Nanobody substitutions against a TIGR02450 family protein

The target was a TIGR02450 family Trp-rich protein from Burkholderiaceae.

Target sequence: MPQDQNFVDVKKLHHSKWTAVTPIERQKHFMVVQVIVPEDGSPIRQVVIEAVLTRQQKTIEWRSLKSREHWRSGWS

Starting nanobody, numbered sequentially like the target: QVQLVESVGGLVQPGDSLRLSCAASGPPRSFFASAWFRQVPGKEREFVSHIRWDGETGYADSVEGRFTISRDSAKRTVYLQMNTLAPEDTAAYYCAAAILFDVDGRRPGNYDSWGQGTLVTVSS

Modelled complex:
Amino acid sequence: MPQDQNFVDVKKLHHSKWTAVTPIERQKHFMVVQVIVPEDGSPIRQVVIEAVLTRQQKTIEWRSLKSREHWRSGWS
Amino acid sequence: QVQLVESVGGLVQPGDSLRLSCAASGPPRSFFASAWFRQVPGKEREFVSHIRWDGETGYADSVEGRFTISRDSAKRTVYLQMNTLAPEDTAAYYCAAAILFDVDGRRPGNYDSWGQGTLVTVSS
């Protein structure tokens, strides 16, 4: 598992670019457009990603970006 | 499309153990999470346990310490080991998978694929 993970620096999440290994609803390219900062000061857990072509947005757990089965860093 | 099939449940006595399995078939897609939910007639579907893509597990308070979720990726199968069963555990058990996005694993609406359910009855 650890050897199959992307490196994700939580401080660089905003505007990071991601390619879905398996297209999601026919969308391959995504960008983190928002980092959700909890009001109670808890660690960042969620981000909003946006499909580049359709501008559809989804709130996801940012740690899933570490999964090489699901994501590649950058747009490819 | 991905299909999930639960093992046959059963009728057991209080204190017994039972192991459920949930086998995936269809396209070889990786899941963000797999989960078990349960439902008693007339009530809403209740979260039981989940296992995430990175192996992190979570449990409802009512089952923590008694139930264990595990996964065999080679067999595309998720298991729920249920120990120290009580009449309150009587329910239809459903497995679920989150395929499209990694979202909160405790809400049933966040899962994209579901099994048909299997009945577990713990006699009173």

All structures and effects were computed, not measured, with each outcome drawn from a comparison of predicted interfaces.

1. The predicted affinity conferred by F32L and F101R fell far below that of the starting design, the first reference. In CDR1, Phe32 had rested against the target's Ser64 and His70, while Phe101 in CDR3 had nestled among its Ile24, Phe30, Ile49, Lys58 and Ile60. The variant could not be placed reliably. A charge in that largely hydrophobic patch was a plausible cause, although the two substitutions could not be separated.

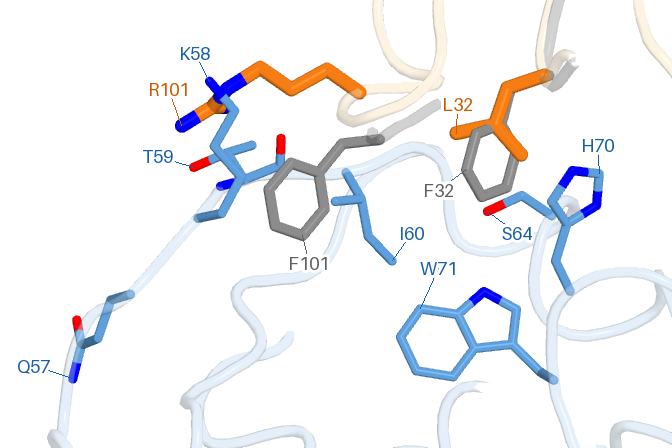
F101R and F32L laid onto the reference pose, with old side chains in gray, new ones in orange and target residues, including Lys58, Ile60, Ser64 and His70, in blue. Only one of the repeated predictions is pictured each time, with dashes for its possible hydrogen bonds; a bond that most other predictions lack is treated as absent in the text.

2. The R29H and F32Y variant's predicted engagement with the target faded. In CDR1, Arg29 had only grazed the target's Thr22, whereas Phe32 lay against Ser64 and His70. No dependable pose emerged, so it was unclear whether the added hydroxyl or the lost arginine was responsible.

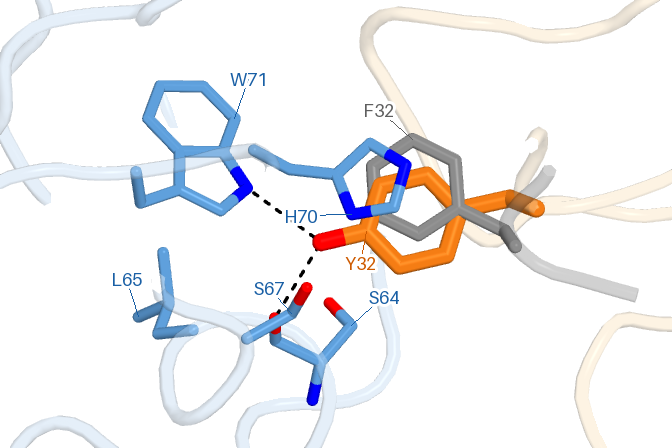
F32Y beside target Ser64, Ser67, His70 and Trp71.

3. As for F101N, the binder was predicted to bind far worse, and its placement became uncertain. A small polar amide probably could not replace the ring's contact with the target's Ile24, Phe30, Ile49 and Ile60. This substitution showed that losing Phe101 could be costly by itself.

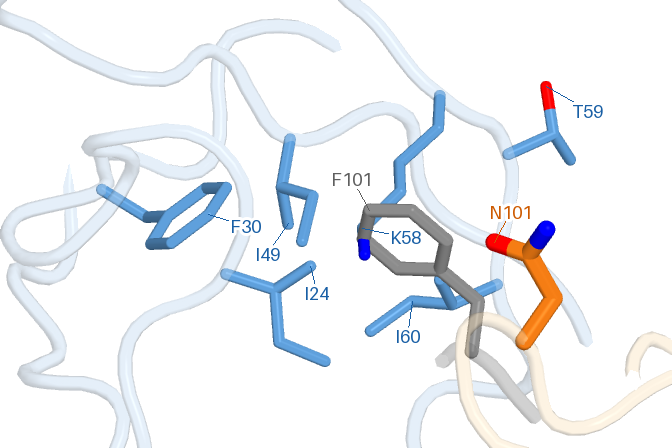
F101N among target Ile24, Phe30, Ile49, Lys58 and Ile60.

4. The modelled affinity conferred by S30L roughly equalled that of the reference. Ser30 in CDR1 had hydrogen-bonded to the target's Glu69. Leucine gave up that bond but leaned on both Glu69 and His70 and kept the backbone hydrogen bond to His70. The trade appeared even, and serine stayed.

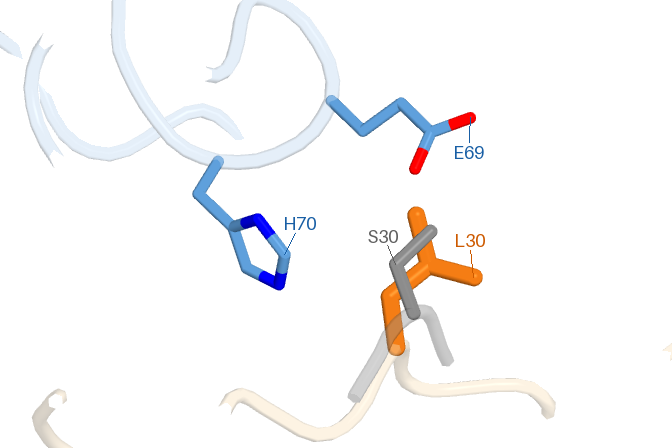
S30L next to target Glu69 and His70.

5. The E56R and V103R variant's predicted engagement intensified, making it the new reference. Glu56 in CDR2 had lacked a lasting contact, whereas Arg56 lay against the target's Arg63. In CDR3, Val103 had only skimmed target Lys58, Thr59 and Glu61, but Arg103 settled onto Thr59 and Ile60. The binder's Asp104 also gained a salt bridge to target Arg45. These additions apparently outweighed the like charges now close to target Arg63 and Lys58.

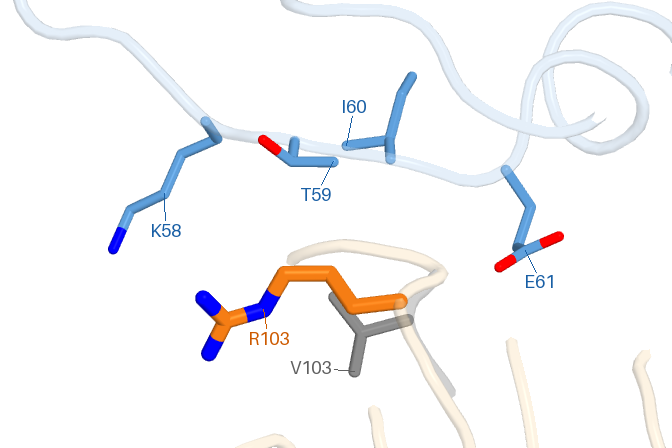
V103R alongside target Lys58, Thr59, Ile60 and Glu61.

6. With R103V, the binder was expected to bind far worse. Restoring valine left only faint contact with the target's Thr59 and Ile60, and the pose shifted. The binder's Pro28 and Ile99 gained contacts, while Arg29, Ser30 and Trp53 lost some. Since Arg56 was still present, this reversal showed that Arg103 mattered, perhaps for its reach. Both arginines were retained.

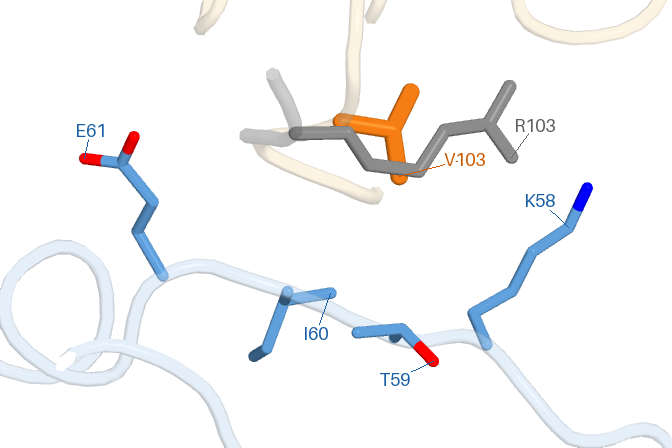
R103V alongside target Lys58, Thr59, Ile60 and Glu61.

7. The computed affinity conferred by F32M exceeded that of the reference, and methionine was carried forward. It met the same target residues, Ser64 and His70, but its flexible nonpolar chain may have fitted them more comfortably. The binder's Pro28, Trp53 and Ile99 gained contact with target Thr22, Arg63 and Ile24, respectively, while Arg29, Ser30 and Phe101 drew back from Thr22, Glu69 and Ile24.

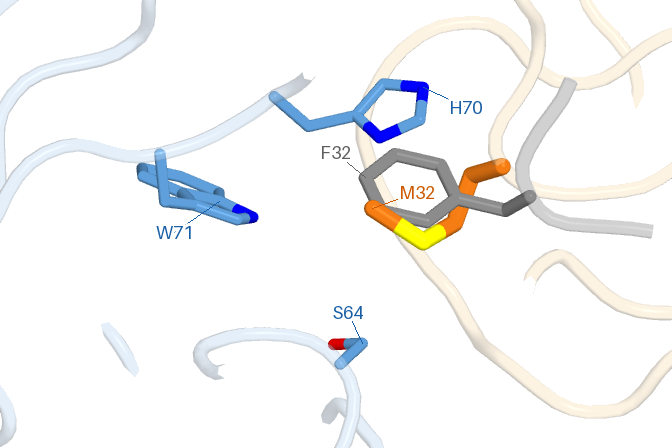
F32M beside target Ser64, His70 and Trp71.

8. The W53Q variant's modelled engagement faded sharply, leaving no trustworthy pose. Trp53 in CDR2 had spread across the target's Arg63, Ser64, Lys66 and Ser67. Although these residues are polar, they apparently suited a broad ring better than a slender amide.

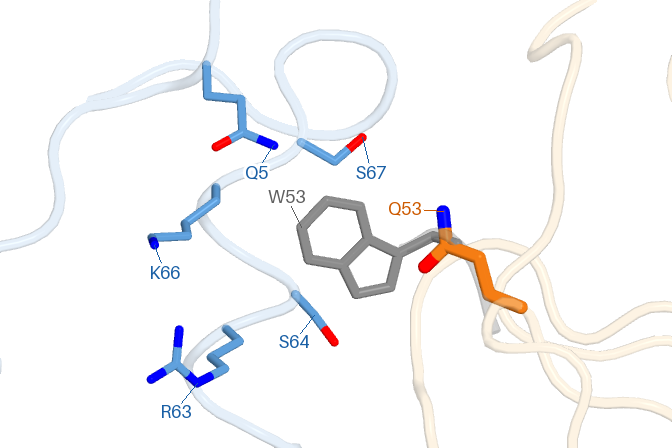
W53Q facing target Arg63, Ser64, Lys66 and Ser67.

9. As for F31I and R52V, predicted binding ended up much weaker. In CDR1, Ile31 only brushed the target's His70, as Phe31 had, and in CDR2, Val52 lost arginine's marginal contact with Glu61. The binder's Phe101 gained contact with target Ile49, while Pro28 and Trp53 parted from Thr22 and Arg63. These modest changes did not clearly explain the drop or assign it to either substitution.

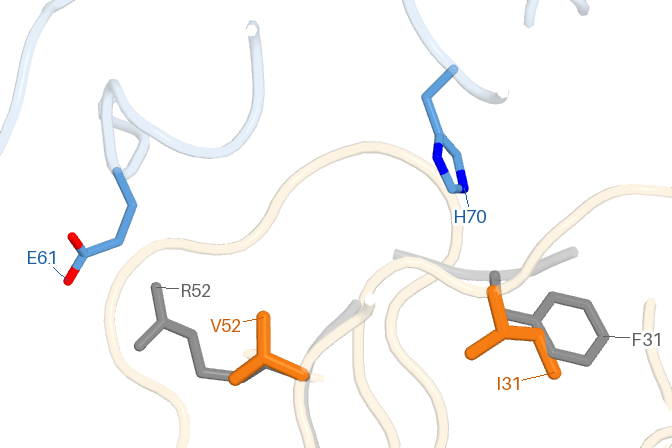
F31I and R52V with target Glu61 and His70.

10. The predicted affinity conferred by M32Q trailed far behind that of the reference, and the model found no convincing arrangement. Glutamine resembles methionine in length and flexibility but ends in a polar amide. The spot against the target's Ser64 and His70 therefore seemed to prefer a nonpolar side chain.

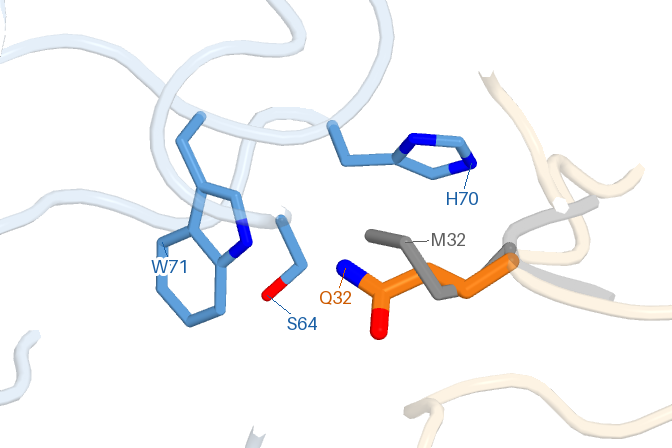
M32Q beside target Ser64, His70 and Trp71.

11. The F31T variant's computed engagement fell steeply. Both phenylalanine and threonine made only glancing contact with the target's His70, so the contacts offered no explanation. The ring may have supported the shape of CDR1, a role that would also fit the earlier variant carrying Ile31.

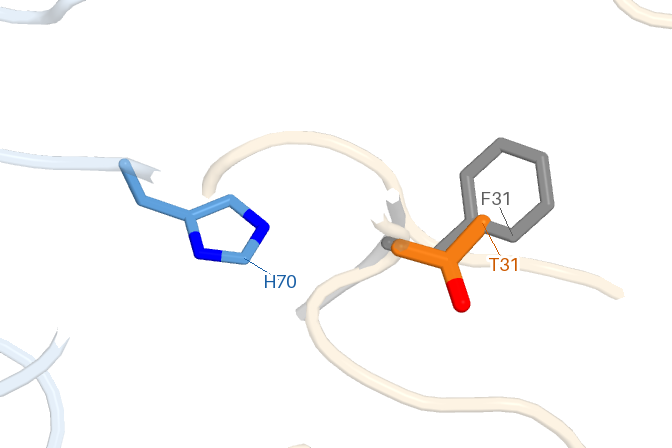
F31T near target His70.

12. With D102R, the binder was predicted to bind far worse and had no well-defined pose. Asp102 in CDR3 had formed a backbone-to-backbone hydrogen bond with the target's Glu61 and sat against Glu61 and Ser64. Arginine might seem a natural partner for glutamate, but its bulk or reversed charge may have disturbed this close pairing.

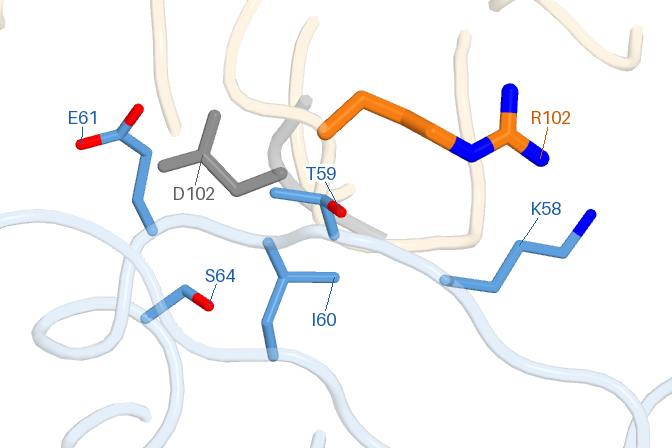
D102R laid onto the reference pose, with target Thr59, Ile60, Glu61 and Ser64.

13. The modelled affinity conferred by R52K surpassed that of the reference, which this variant replaced. Arg52 had hardly reached the target's Glu61, and Lys52 had no persistent contact, so the benefit was probably indirect. The binder's Arg103 gained a hydrogen bond to the backbone of target Thr59, although Ser30 lost its backbone bond to His70 and Trp53 moved off Lys66.

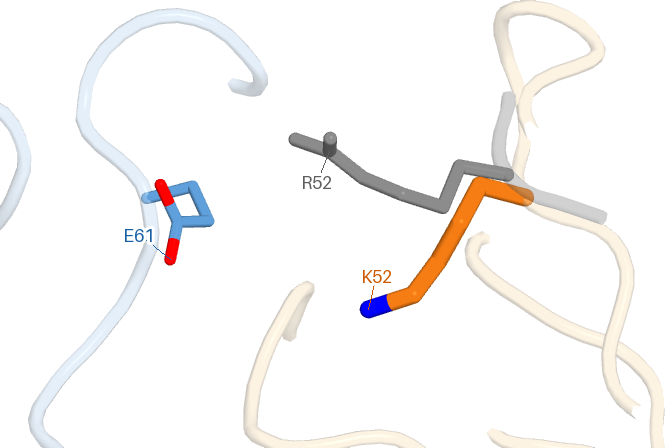
R52K near target Glu61.

14. The S30R and M32S variant's predicted engagement weakened. Ser30 had hydrogen-bonded to the target's Glu69 and His70, whereas Arg30 formed a salt bridge with Glu69 and a backbone bond to His70. The binder's Leu100 also reached His70. Ser32, however, made only a backbone bond to His70, without methionine's packing against it and Ser64. That loss may have outweighed the salt bridge, though neither substitution was tried alone.

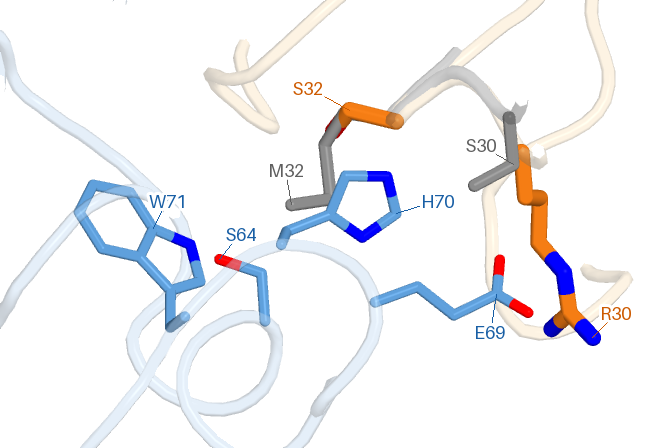
S30R and M32S with target Ser64, Glu69, His70 and Trp71.

15. As for R103K, the binder was expected to bind worse. Arg103 had lain against the target's Lys58 and Ile60 and hydrogen-bonded to the backbone of Thr59. Lysine lost these interactions yet kept a positive charge near Lys58. This suggested that arginine's value lay in its flat, hydrogen-bonding guanidinium group more than in its charge.

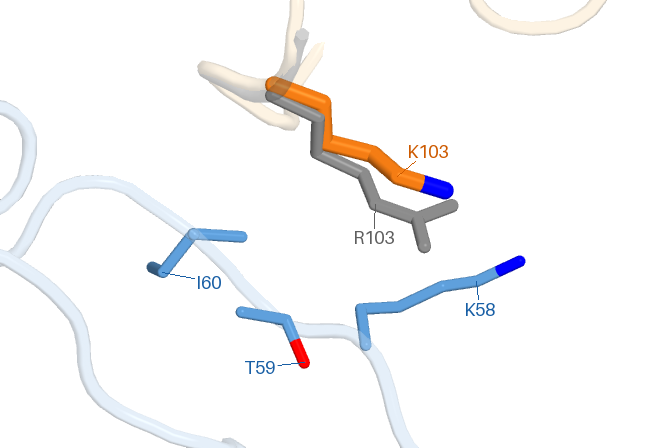
R103K alongside target Lys58, Thr59 and Ile60.

16. The computed affinity conferred by F101V lagged far behind that of the reference, with no reliable placement. Phe101 had by now been surrounded by the target's Phe30, Ile49, Lys58, Ile60 and Trp71. Valine preserved the hydrophobic character but was probably too short to span this patch.

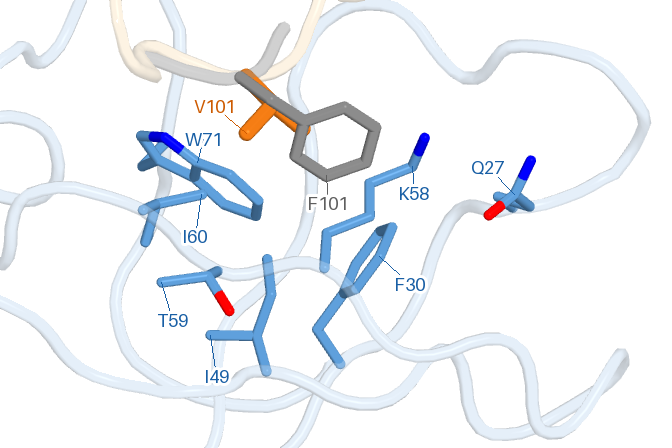
F101V among target Phe30, Ile49, Lys58, Ile60 and Trp71.

17. The F101I variant's predicted engagement dropped sharply, and its pose was also unresolved. Isoleucine is larger than valine but still lacks a flat ring to set against the target's Phe30 and Trp71. Together, the substitutions here suggested a need for aromatic size and shape as well as hydrophobicity.

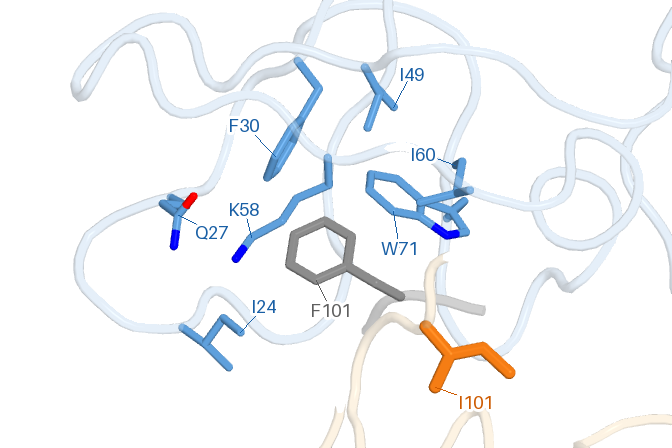
F101I laid onto the reference pose, among target Ile24, Phe30, Ile49, Ile60 and Trp71.

18. With R103W, modelled binding ended up far poorer. Tryptophan touched the target's Gln46 and Thr59 but gave up arginine's backbone hydrogen bond and its contact with Lys58 and Ile60. The binder's Leu100, Phe101 and Asp102 also lost packing against target Ala20, Trp71 and Glu61, respectively. New salt bridges from binder Lys52 and Arg56 to Glu61 did not compensate, suggesting that the bulky ring had unsettled CDR3.

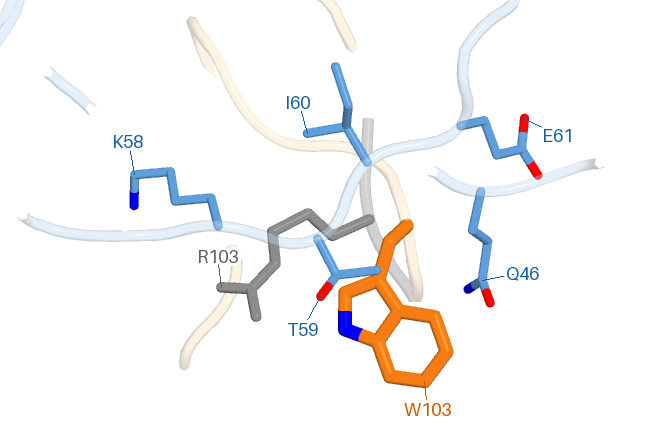
R103W with target Gln46, Lys58, Thr59, Ile60 and Glu61.

19. The predicted affinity conferred by I99L exceeded that of the reference, and leucine was kept. Both isomers rested on the target's Ile24, so moving the branch point may simply have eased the fit of CDR3. In CDR1, Arg29 replaced Pro28 against target Thr22 and hydrogen-bonded to its backbone, while Ser30 regained packing against Glu69.

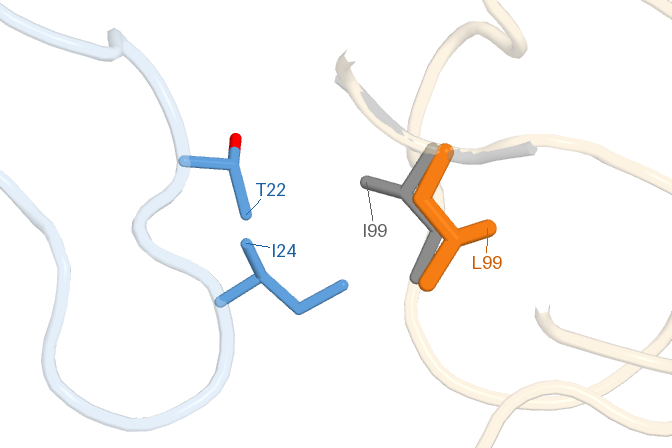
I99L beside target Thr22 and Ile24.

This last variant was the best overall. It carried F32M, R52K, E56R, I99L and V103R, had a confidently modelled interface and was predicted to bind far better than the starting nanobody.

Final sequence: QVQLVESVGGLVQPGDSLRLSCAASGPPRSFMASAWFRQVPGKEREFVSHIKWDGRTGYADSVEGRFTISRDSAKRTVYLQMNTLAPEDTAAYYCAAALLFDRDGRRPGNYDSWGQGTLVTVSS

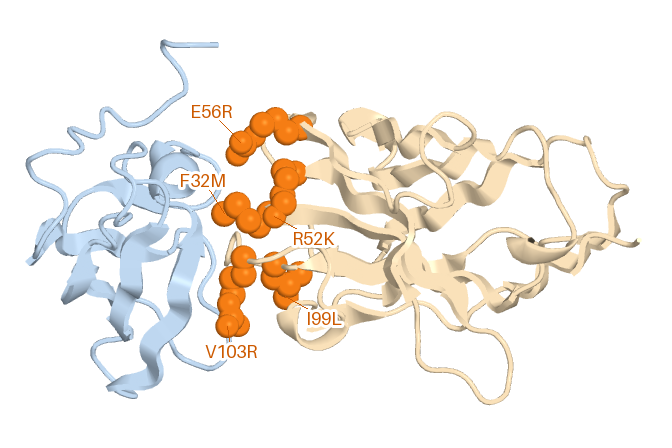
The whole final complex, with the target in pale blue, the binder in pale orange and side chains that differ from the start as orange spheres.

The predictions favored a hydrophobic CDR3 core, with Phe101 among the target's Ile24, Phe30, Ile49, Lys58, Ile60 and Trp71, and Leu99 and Leu100 covering the adjoining surface. Next to it, they favored Asp102, paired through its backbone with target Glu61, and Arg103 against target Lys58 despite their like charges. In the other loops, they preferred flexible, nonpolar Met32 against target Ser64 and His70, and the broad Trp53 ring over Arg63, Ser64 and Ser67. Binder Phe31 and Lys52 were favored despite little or no direct contact. Position 30 accepted serine or leucine, and the separate value of Arg56 remained unsettled.

The predictions disfavored polar or smaller aliphatic residues at binder position 101, glutamine at 32 or 53, threonine at 31, arginine at 102, and valine, lysine or tryptophan at 103. New salt bridges did not rescue variants that gave up close packing elsewhere.